The target is a bacterial HIT domain-containing protein. Its binding site combines aromatic and proline side chains, exposed loop backbone and several charged residues.

Target sequence: MTSATCYACRLTAGDDPLPGGRIWATDHWVVEHCTGPLGVGALIVKPFRHCLYLGDLTPDEAQELGPLLQHVSQTVQELTQADQVYACLWSHGNWQPVHIHFVVQPVHNEMQHTYPKQGPALQTAMFQDRIFPDADAVEAFCREARQRLALNP

Starting minibinder, 68 residues: GRKLRPFFYFPPNDSDDFPIVIWAEIPLPEEDADNITEEQAEELARKVAEEKRPPGLTLESLDVQFKD

The two are predicted to dock like this:
């Protein structure tokens, strides 16, 4: 996938809208809400650069990632009171490499009553069920996440 | 002004792959905002979905949310 057709790049450039807008950015990474049907509080952590492989991160990009994922995961856990927070990189679509992104997803134990699955199987079931988050709820979450991340950079 | 805020669902070619979901905001002209039908809103959203469509994928479904 080239940068010209990349949805992640269009979102980063401000060419396409984001529900709730950009949440956070470092020198090399962007945090925003996931558009997929993974519930309110599922966040994306992706590099600014159109990068197709985790192994192609520059040293500066790689150095920022650990602390950023830790802070984003903690923020999601605190704001959602999730029982677990997944951090997954499945950046392979239609058998092509895509702009890499981590999905930081809150998981509540009560989800087992709707989806008696966990891990990748839970994510697949949620995508197939197609219950998209309420965009107003996403906006409210993004405001809170933005404030929380700014206090504990 | 009133807006449409659709989620566009573009399914995988492989059933085990994740779909691409694109979100959009579509402002409505003032003369149409209070009178637009669900069918008209969906038709407008589908035109935007075609502009946004990832290469090689087809729109399967959409979820149109309104914002006043």
């Amino acid at each position: 996938m080239t940068s010209a057709t990349c949805y992640a790049c269009r979102l980063t450039a401000g060419d396409d809208p984001l529900p709730g807008g950009r949440i956070w950015a470092t020198d090399h990474w962007v945090v925003e809400h996931c558009t997929g049907p993974l519930g309110v509080g599922a966040l994306i952590v992706k590099p600014f650069r159109h990068c197709l492989y985790l192994g192609d991160l520059t040293p500066d990009e790689a150095q920022e990632l650990g602390p950023l994922l830790q802070h984003v995961s903690q923020t999601v856990q605190e704001l959602t009171q999730a029982d677990q927070v997944y951090a997954c990189l499945w950046s392979h679509g239609n058998w092509q490499p895509v702009h890499i992104h981590f999905v930081v997803q809150p998981v509540h134990n009560e989800m087992q009553h709707t989806y008696p699955k966990q891990g990748p199987a839970l994510q697949t079931a949620m995508f197939q069920d197609r219950i998209f988050p309420d965009a107003d709820a996403v906006e409210a979450f993004c405001r809170e996440a933005r404030q929380r991340l700014a206090l504990n950079p | 002004g009133r807006k449409l805020r659709p989620f566009f669902y573009f399914p995988p070619n492989d059933s085990d792959d994740f779909p691409i979901v694109i979100w959009a905001e579509i402002p409505l002209p003032e003369e149409d905002a209070d009178n637009i039908t669900e069918e008209q809103a969906e038709e407008l959203a589908r035109k935007v979905a075609e502009e946004k469509r990832p290469p090689g994928l087809t729109l399967e479904s959409l979820d149109v949310q309104f914002k006043d």

All structures and outcomes here are computed, not measured. The binder's second strand makes backbone hydrogen bonds to target Y7 and T35, while its first and third strands meet the stretch from target F127 to E139. Each candidate is compared with the baseline, the best design so far, and its substitutions carry forward only if it does better.

How does predicted affinity respond to V21K and I22T? It falls sharply. On the second strand, binder V21 rests against target T35, G36 and F132, and binder I22 against target Y7. The candidate has no reliable placement, plausibly because charged and polar groups suit this largely nonpolar patch poorly.

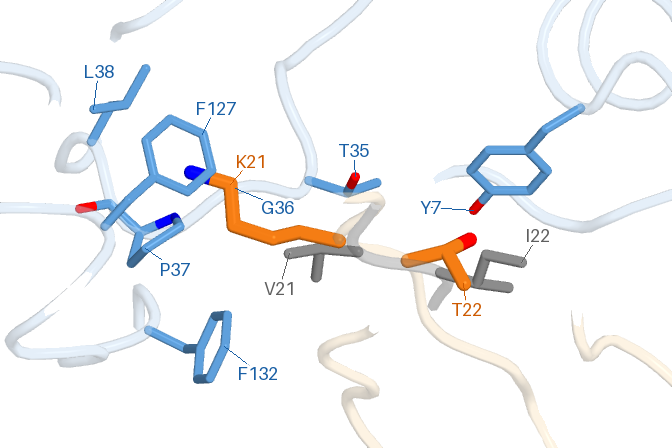
V21K and I22T are overlaid on the baseline pose near target Y7, T35 and F132, with old side chains gray, new ones orange and target residues blue. Each close-up shows one of several predicted models, with close polar atoms joined by dashes; the discussion ignores those that don't recur across predictions.

Do F18L and K67E improve recognition of the target? No, predicted recognition is much worse, and no dependable pose emerges. Binder loop residue F18 lies against target W90, Q123 and F127, while third-strand K67 pairs with target D136. Losing the ring may loosen packing, and reversing the charge may repel the aspartate.

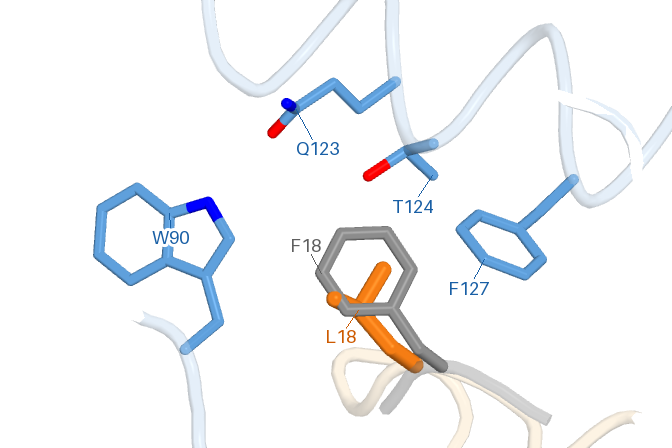
F18L is shown beside target W90, Q123 and F127.

I'm tempted to drop F7L with D63Y. Would I miss a better binder? No, predicted binding declines. Binder F7 on the first strand and D63 on the third both touch target F132. Resizing both may spoil the fit around that ring, though the new pose is too uncertain to tell.

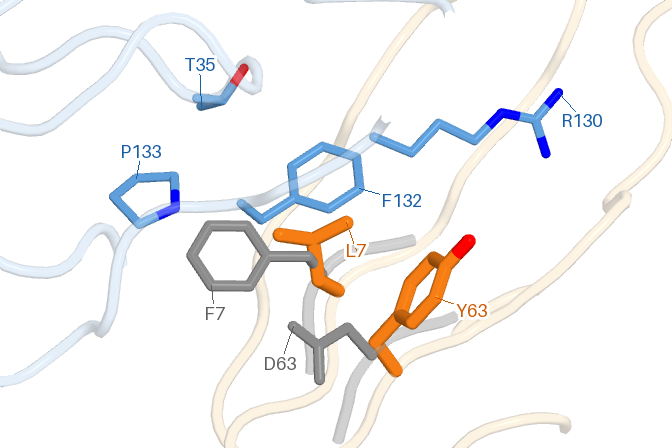
F7L and D63Y appear with target T35, R130, F132 and P133.

What happens to predicted affinity with K52L and Q65M? It drops steeply. Binder K52, on the second helix, forms a salt bridge with target D16, and third-strand Q65 hydrogen-bonds to the backbone of target P133 and A135. Nonpolar replacements cannot reproduce those bonds, which may explain why the candidate finds no convincing pose.

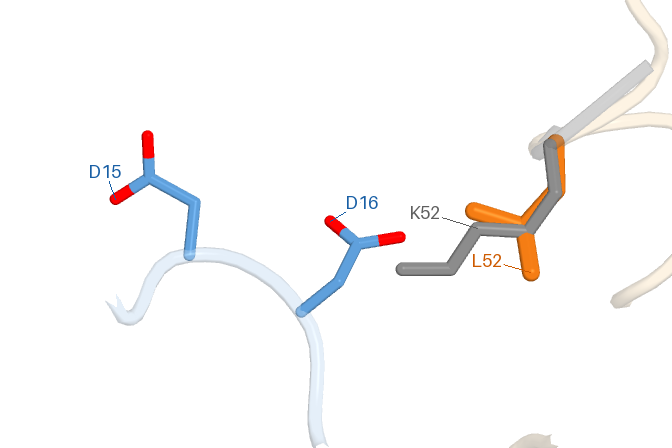
K52L is overlaid on the baseline pose near target D15 and D16.

Do I20Q and W23F confer improved recognition? Yes, predicted recognition improves, and these second-strand substitutions enter the baseline. Like tryptophan, binder F23 covers target P17, L18 and P19 and bonds through its backbone to target Y7. Binder Q20 grazes that tyrosine, whereas I20 has no lasting contact. Elsewhere, target R130 trades a hydrogen bond with binder Y9 for one with binder S61. The smaller ring may fit more easily, but neither substitution can take sole credit.

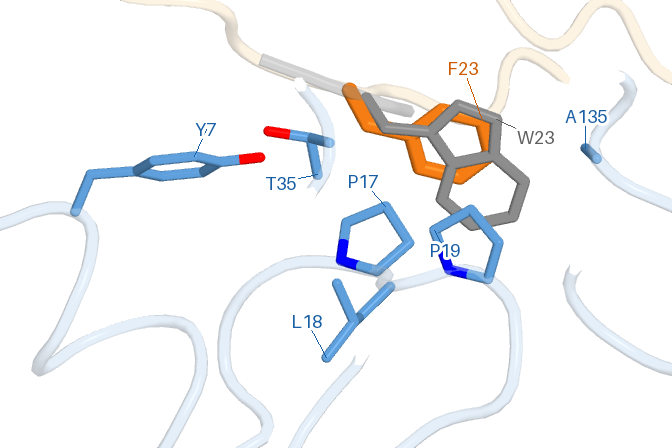
W23F is shown among target Y7, P17, L18 and P19.

Would dropping F7Y with D14G mean missing a better binder? Yes, it is predicted to bind better, so both substitutions carry forward. Binder Y7 retains phenylalanine's packing against target T35 and F132, and adds packing and a backbone hydrogen bond at target P133. Binder loop position 14 has no stable contact in either design. The new hydroxyl is an appealing explanation, although glycine could also help the loop turn.

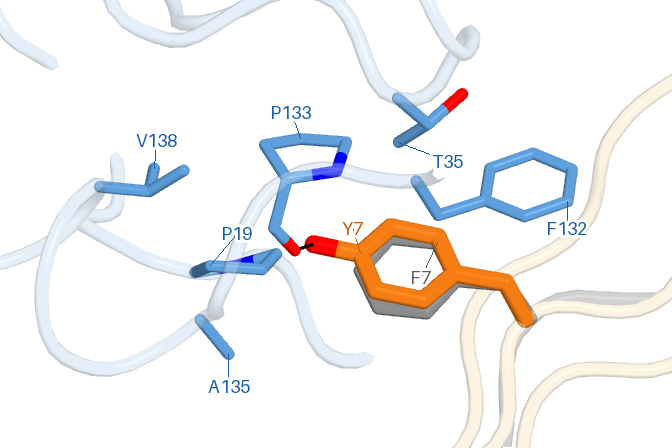
F7Y appears beside target T35, F132 and P133.

How do Y7R and D16E change predicted affinity? It plunges, and the binder's placement becomes uncertain. Arginine puts a flexible, charged chain where a ring fits against target T35, F132 and P133. That seems the likelier cause, since binder loop residue D16 only brushes target Q128.

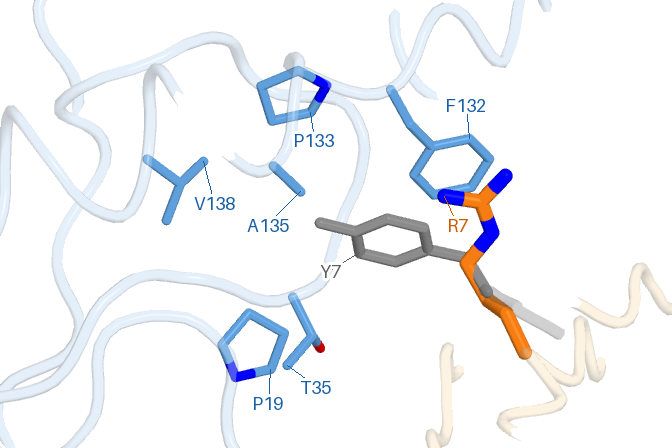
Y7R is shown with target T35, F132 and P133.

Is the target better recognized with Y7N and P19A? No, predicted recognition worsens. Binder N7 still reaches target F132 but loses T35 and P133, and in the binder's loop A19 only skims target F127, where proline packs. Asparagine can donate hydrogen bonds, but apparently lacks tyrosine's reach.

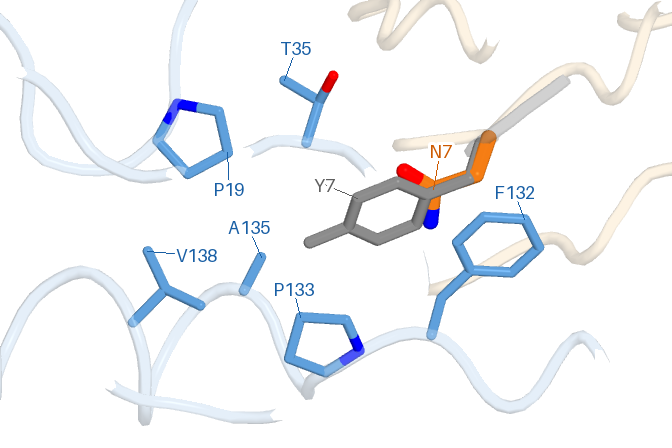
Y7N appears near target T35, F132 and P133.

Suppose I discard R5H with I22V. Do I lose a better binder? No, predicted binding is far weaker. First-strand R5 forms salt bridges with target D136 and E139, whereas the shorter, mostly neutral histidine merely grazes target A135. Binder V22 still meets target Y7, so the lost charge pairing is the stronger suspect.

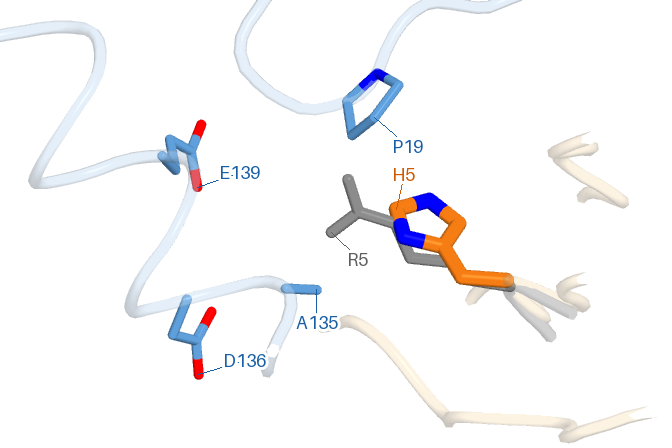
R5H is shown with target A135, D136 and E139.

What do Y7F and Q65L do to predicted affinity? They lower it greatly. Binder F7 retains only target F132, and binder L65 makes no lasting contact, so their hydrogen bonds to the backbone of target P133 and A135 vanish. This exposed backbone seems to need polar partners.

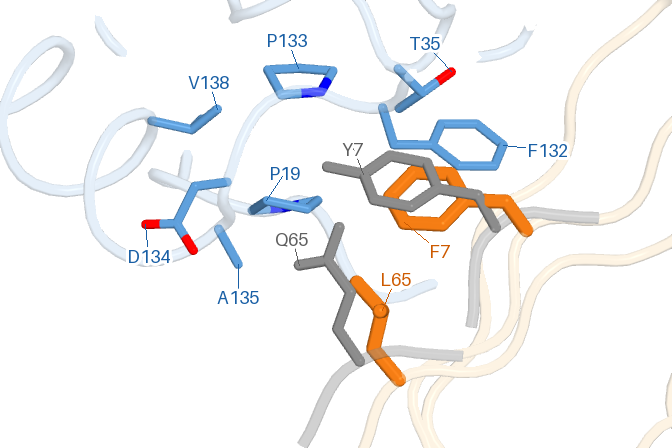
Y7F and Q65L appear beside target F132, P133 and A135.

Do I22V and E25D sharpen recognition? No, predicted recognition deteriorates badly, leaving no trustworthy pose. On the second strand, binder I22 touches target Y7 and binder E25 touches target P17. Each substitution removes just one carbon; reduced reach may matter, but the contacts do not explain so large a loss.

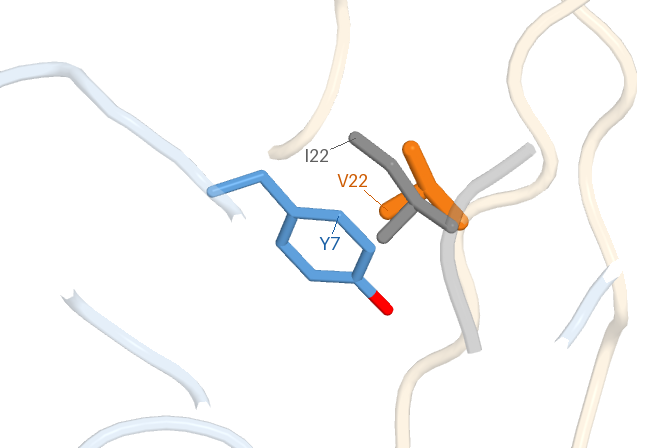
I22V is overlaid on the baseline pose beside target Y7.

If I set aside K52R with Q65F, am I overlooking a better binder? No, predicted binding declines steeply. Binder R52 forms a salt bridge with target D16, which lysine only brushes in this baseline. But binder F65 gives up glutamine's hydrogen bonds for glancing contact with target F132 and D134, a loss that probably outweighs the bridge.

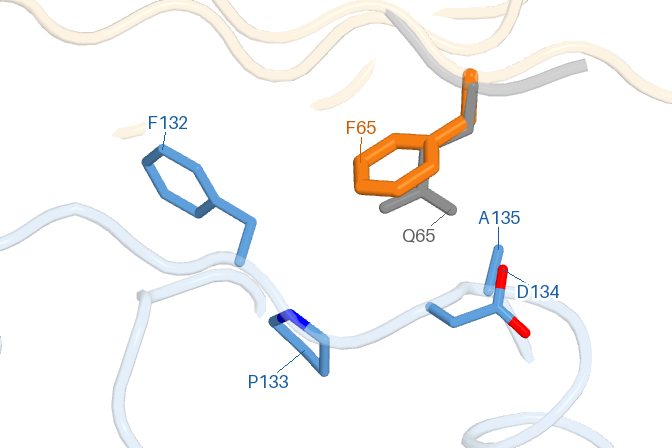
Q65F is shown with target F132, P133, D134 and A135.

Which way does predicted affinity move with F23M and E25Q? It falls a long way. Binder M23 keeps the backbone bond and target P17 and P19, but exchanges target L18 and A135 for T35. Binder Q25 still touches target P17. Binder R5 also loses its salt bridges, suggesting a disturbance that spreads to the first strand.

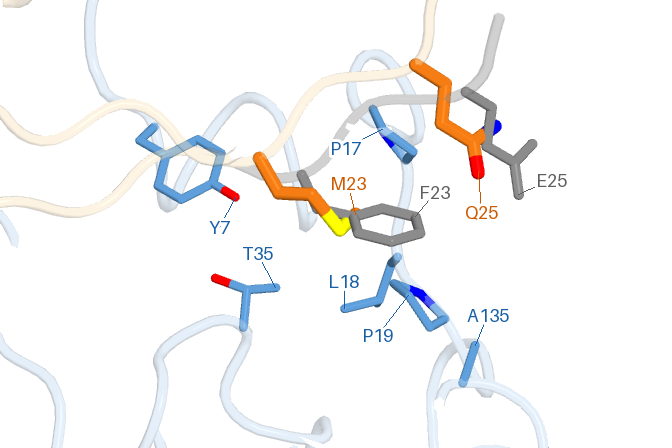
F23M and E25Q appear among target P17, L18, P19 and T35.

Do F23K and K52E confer better recognition? No, predicted recognition is far poorer, with no credible pose. Lysine brings charge to the nonpolar patch at target P17, L18 and P19, and glutamate would sit near the like-charged target D16. Either could be responsible.

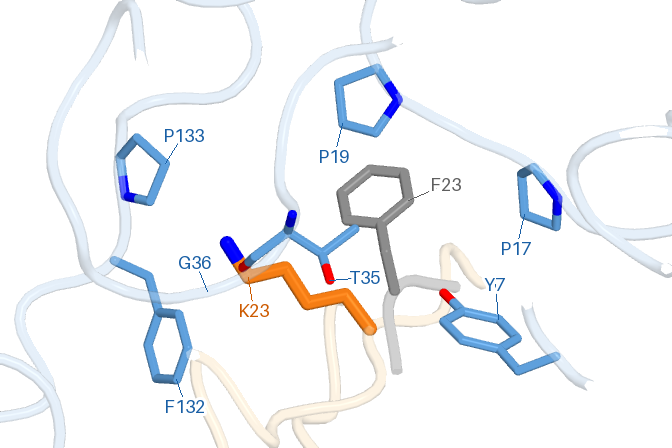
F23K is overlaid on the baseline pose near target Y7, P17 and P19.

I'm inclined to leave out F18N with E60M. Would that cost me a better binder? No, predicted binding is about the same, and the baseline stands. Binder N18 swaps packing around target W90 and F127 for a hydrogen bond to the backbone of target H92. Third-strand M60 loses glutamate's salt bridge with target R130, but binder D16 forms one instead. The new contacts may offset the losses.

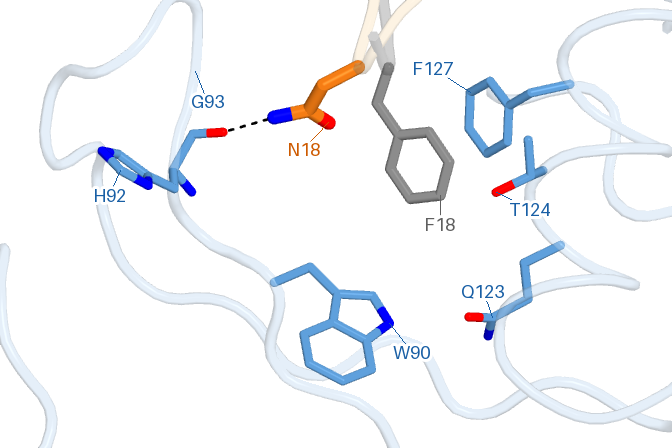
F18N is shown with target W90, H92 and F127.

How does predicted affinity fare with F18L and Q65L? It drops heavily. Binder L18 holds target W90 and F127 but releases Q123 and T124, while binder L65 again loses the bonds to target backbone. Every candidate replacing Q65 so far does much worse, which implicates that glutamine, though it never changes alone.

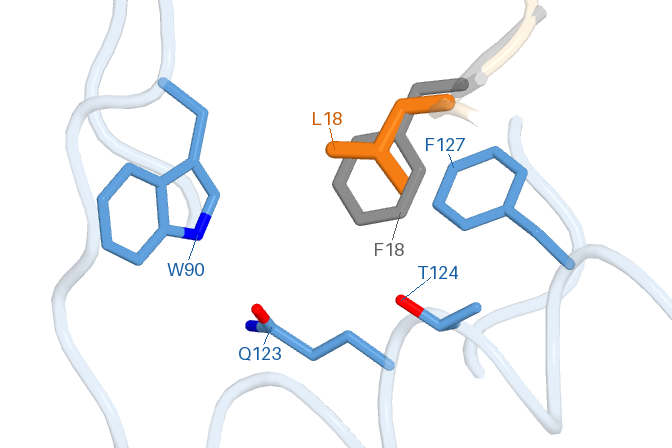
F18L appears beside target W90, Q123, T124 and F127.

Do P19G and D34K improve recognition? Yes, predicted recognition improves, and both join the baseline. Binder G19 only skims target F127, where proline packs, and position 34 on the first helix has no stable contact before or after. Binder Y9 loses its hydrogen bond to target F127. Binder L57 gains contact with target N94, but does so in several poorer candidates too, so the contacts leave this improvement unexplained.

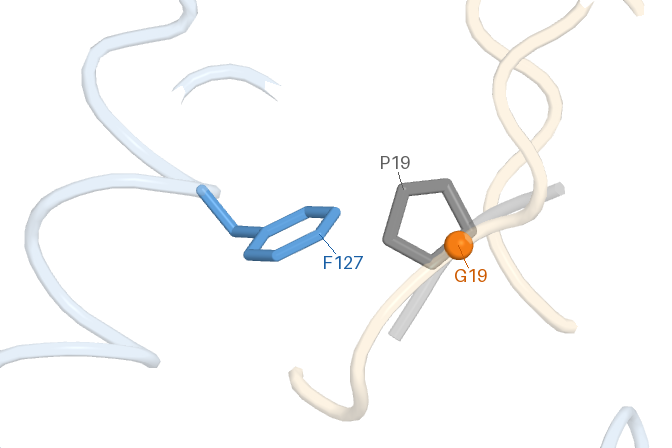
P19G is shown beside target F127.

The best design overall carries F7Y, D14G, P19G, I20Q, W23F and D34K. It is predicted to bind far better than the start, with a confidently modelled interface.

Final sequence: GRKLRPYFYFPPNGSDDFGQVIFAEIPLPEEDAKNITEEQAEELARKVAEEKRPPGLTLESLDVQFKD

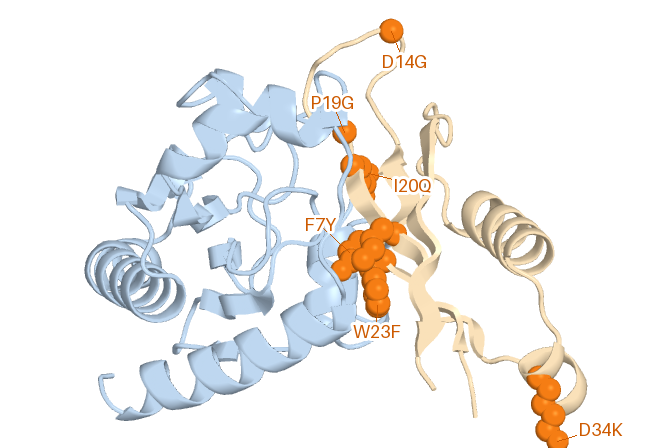
The final complex shows the target in pale blue and the binder in pale orange, with side chains that differ from the start as orange spheres.

What, then, does this target want? The predictions favor a nonpolar second strand, with binder V21 against target T35 and F132, I22 against target Y7, and the F23 ring over target P17 to P19. They favor tyrosine at binder position 7 and glutamine at 65, both hydrogen-bonding to the backbone around target P133. Positive side chains at binder positions 5 and 67 suit target D136 and E139, as one at 52 suits target D16.

The binder's loops appear more forgiving, accepting glycine at 14 and 19, and asparagine at 18 when other contacts compensate. Because the substitutions come in pairs, these individual preferences remain inferences. The predictions argue against putting charge on the nonpolar strand contacts, removing the rings at binder positions 7 and 23, losing positive charge opposite the target's acids, and replacing binder Q65 with a hydrophobic residue.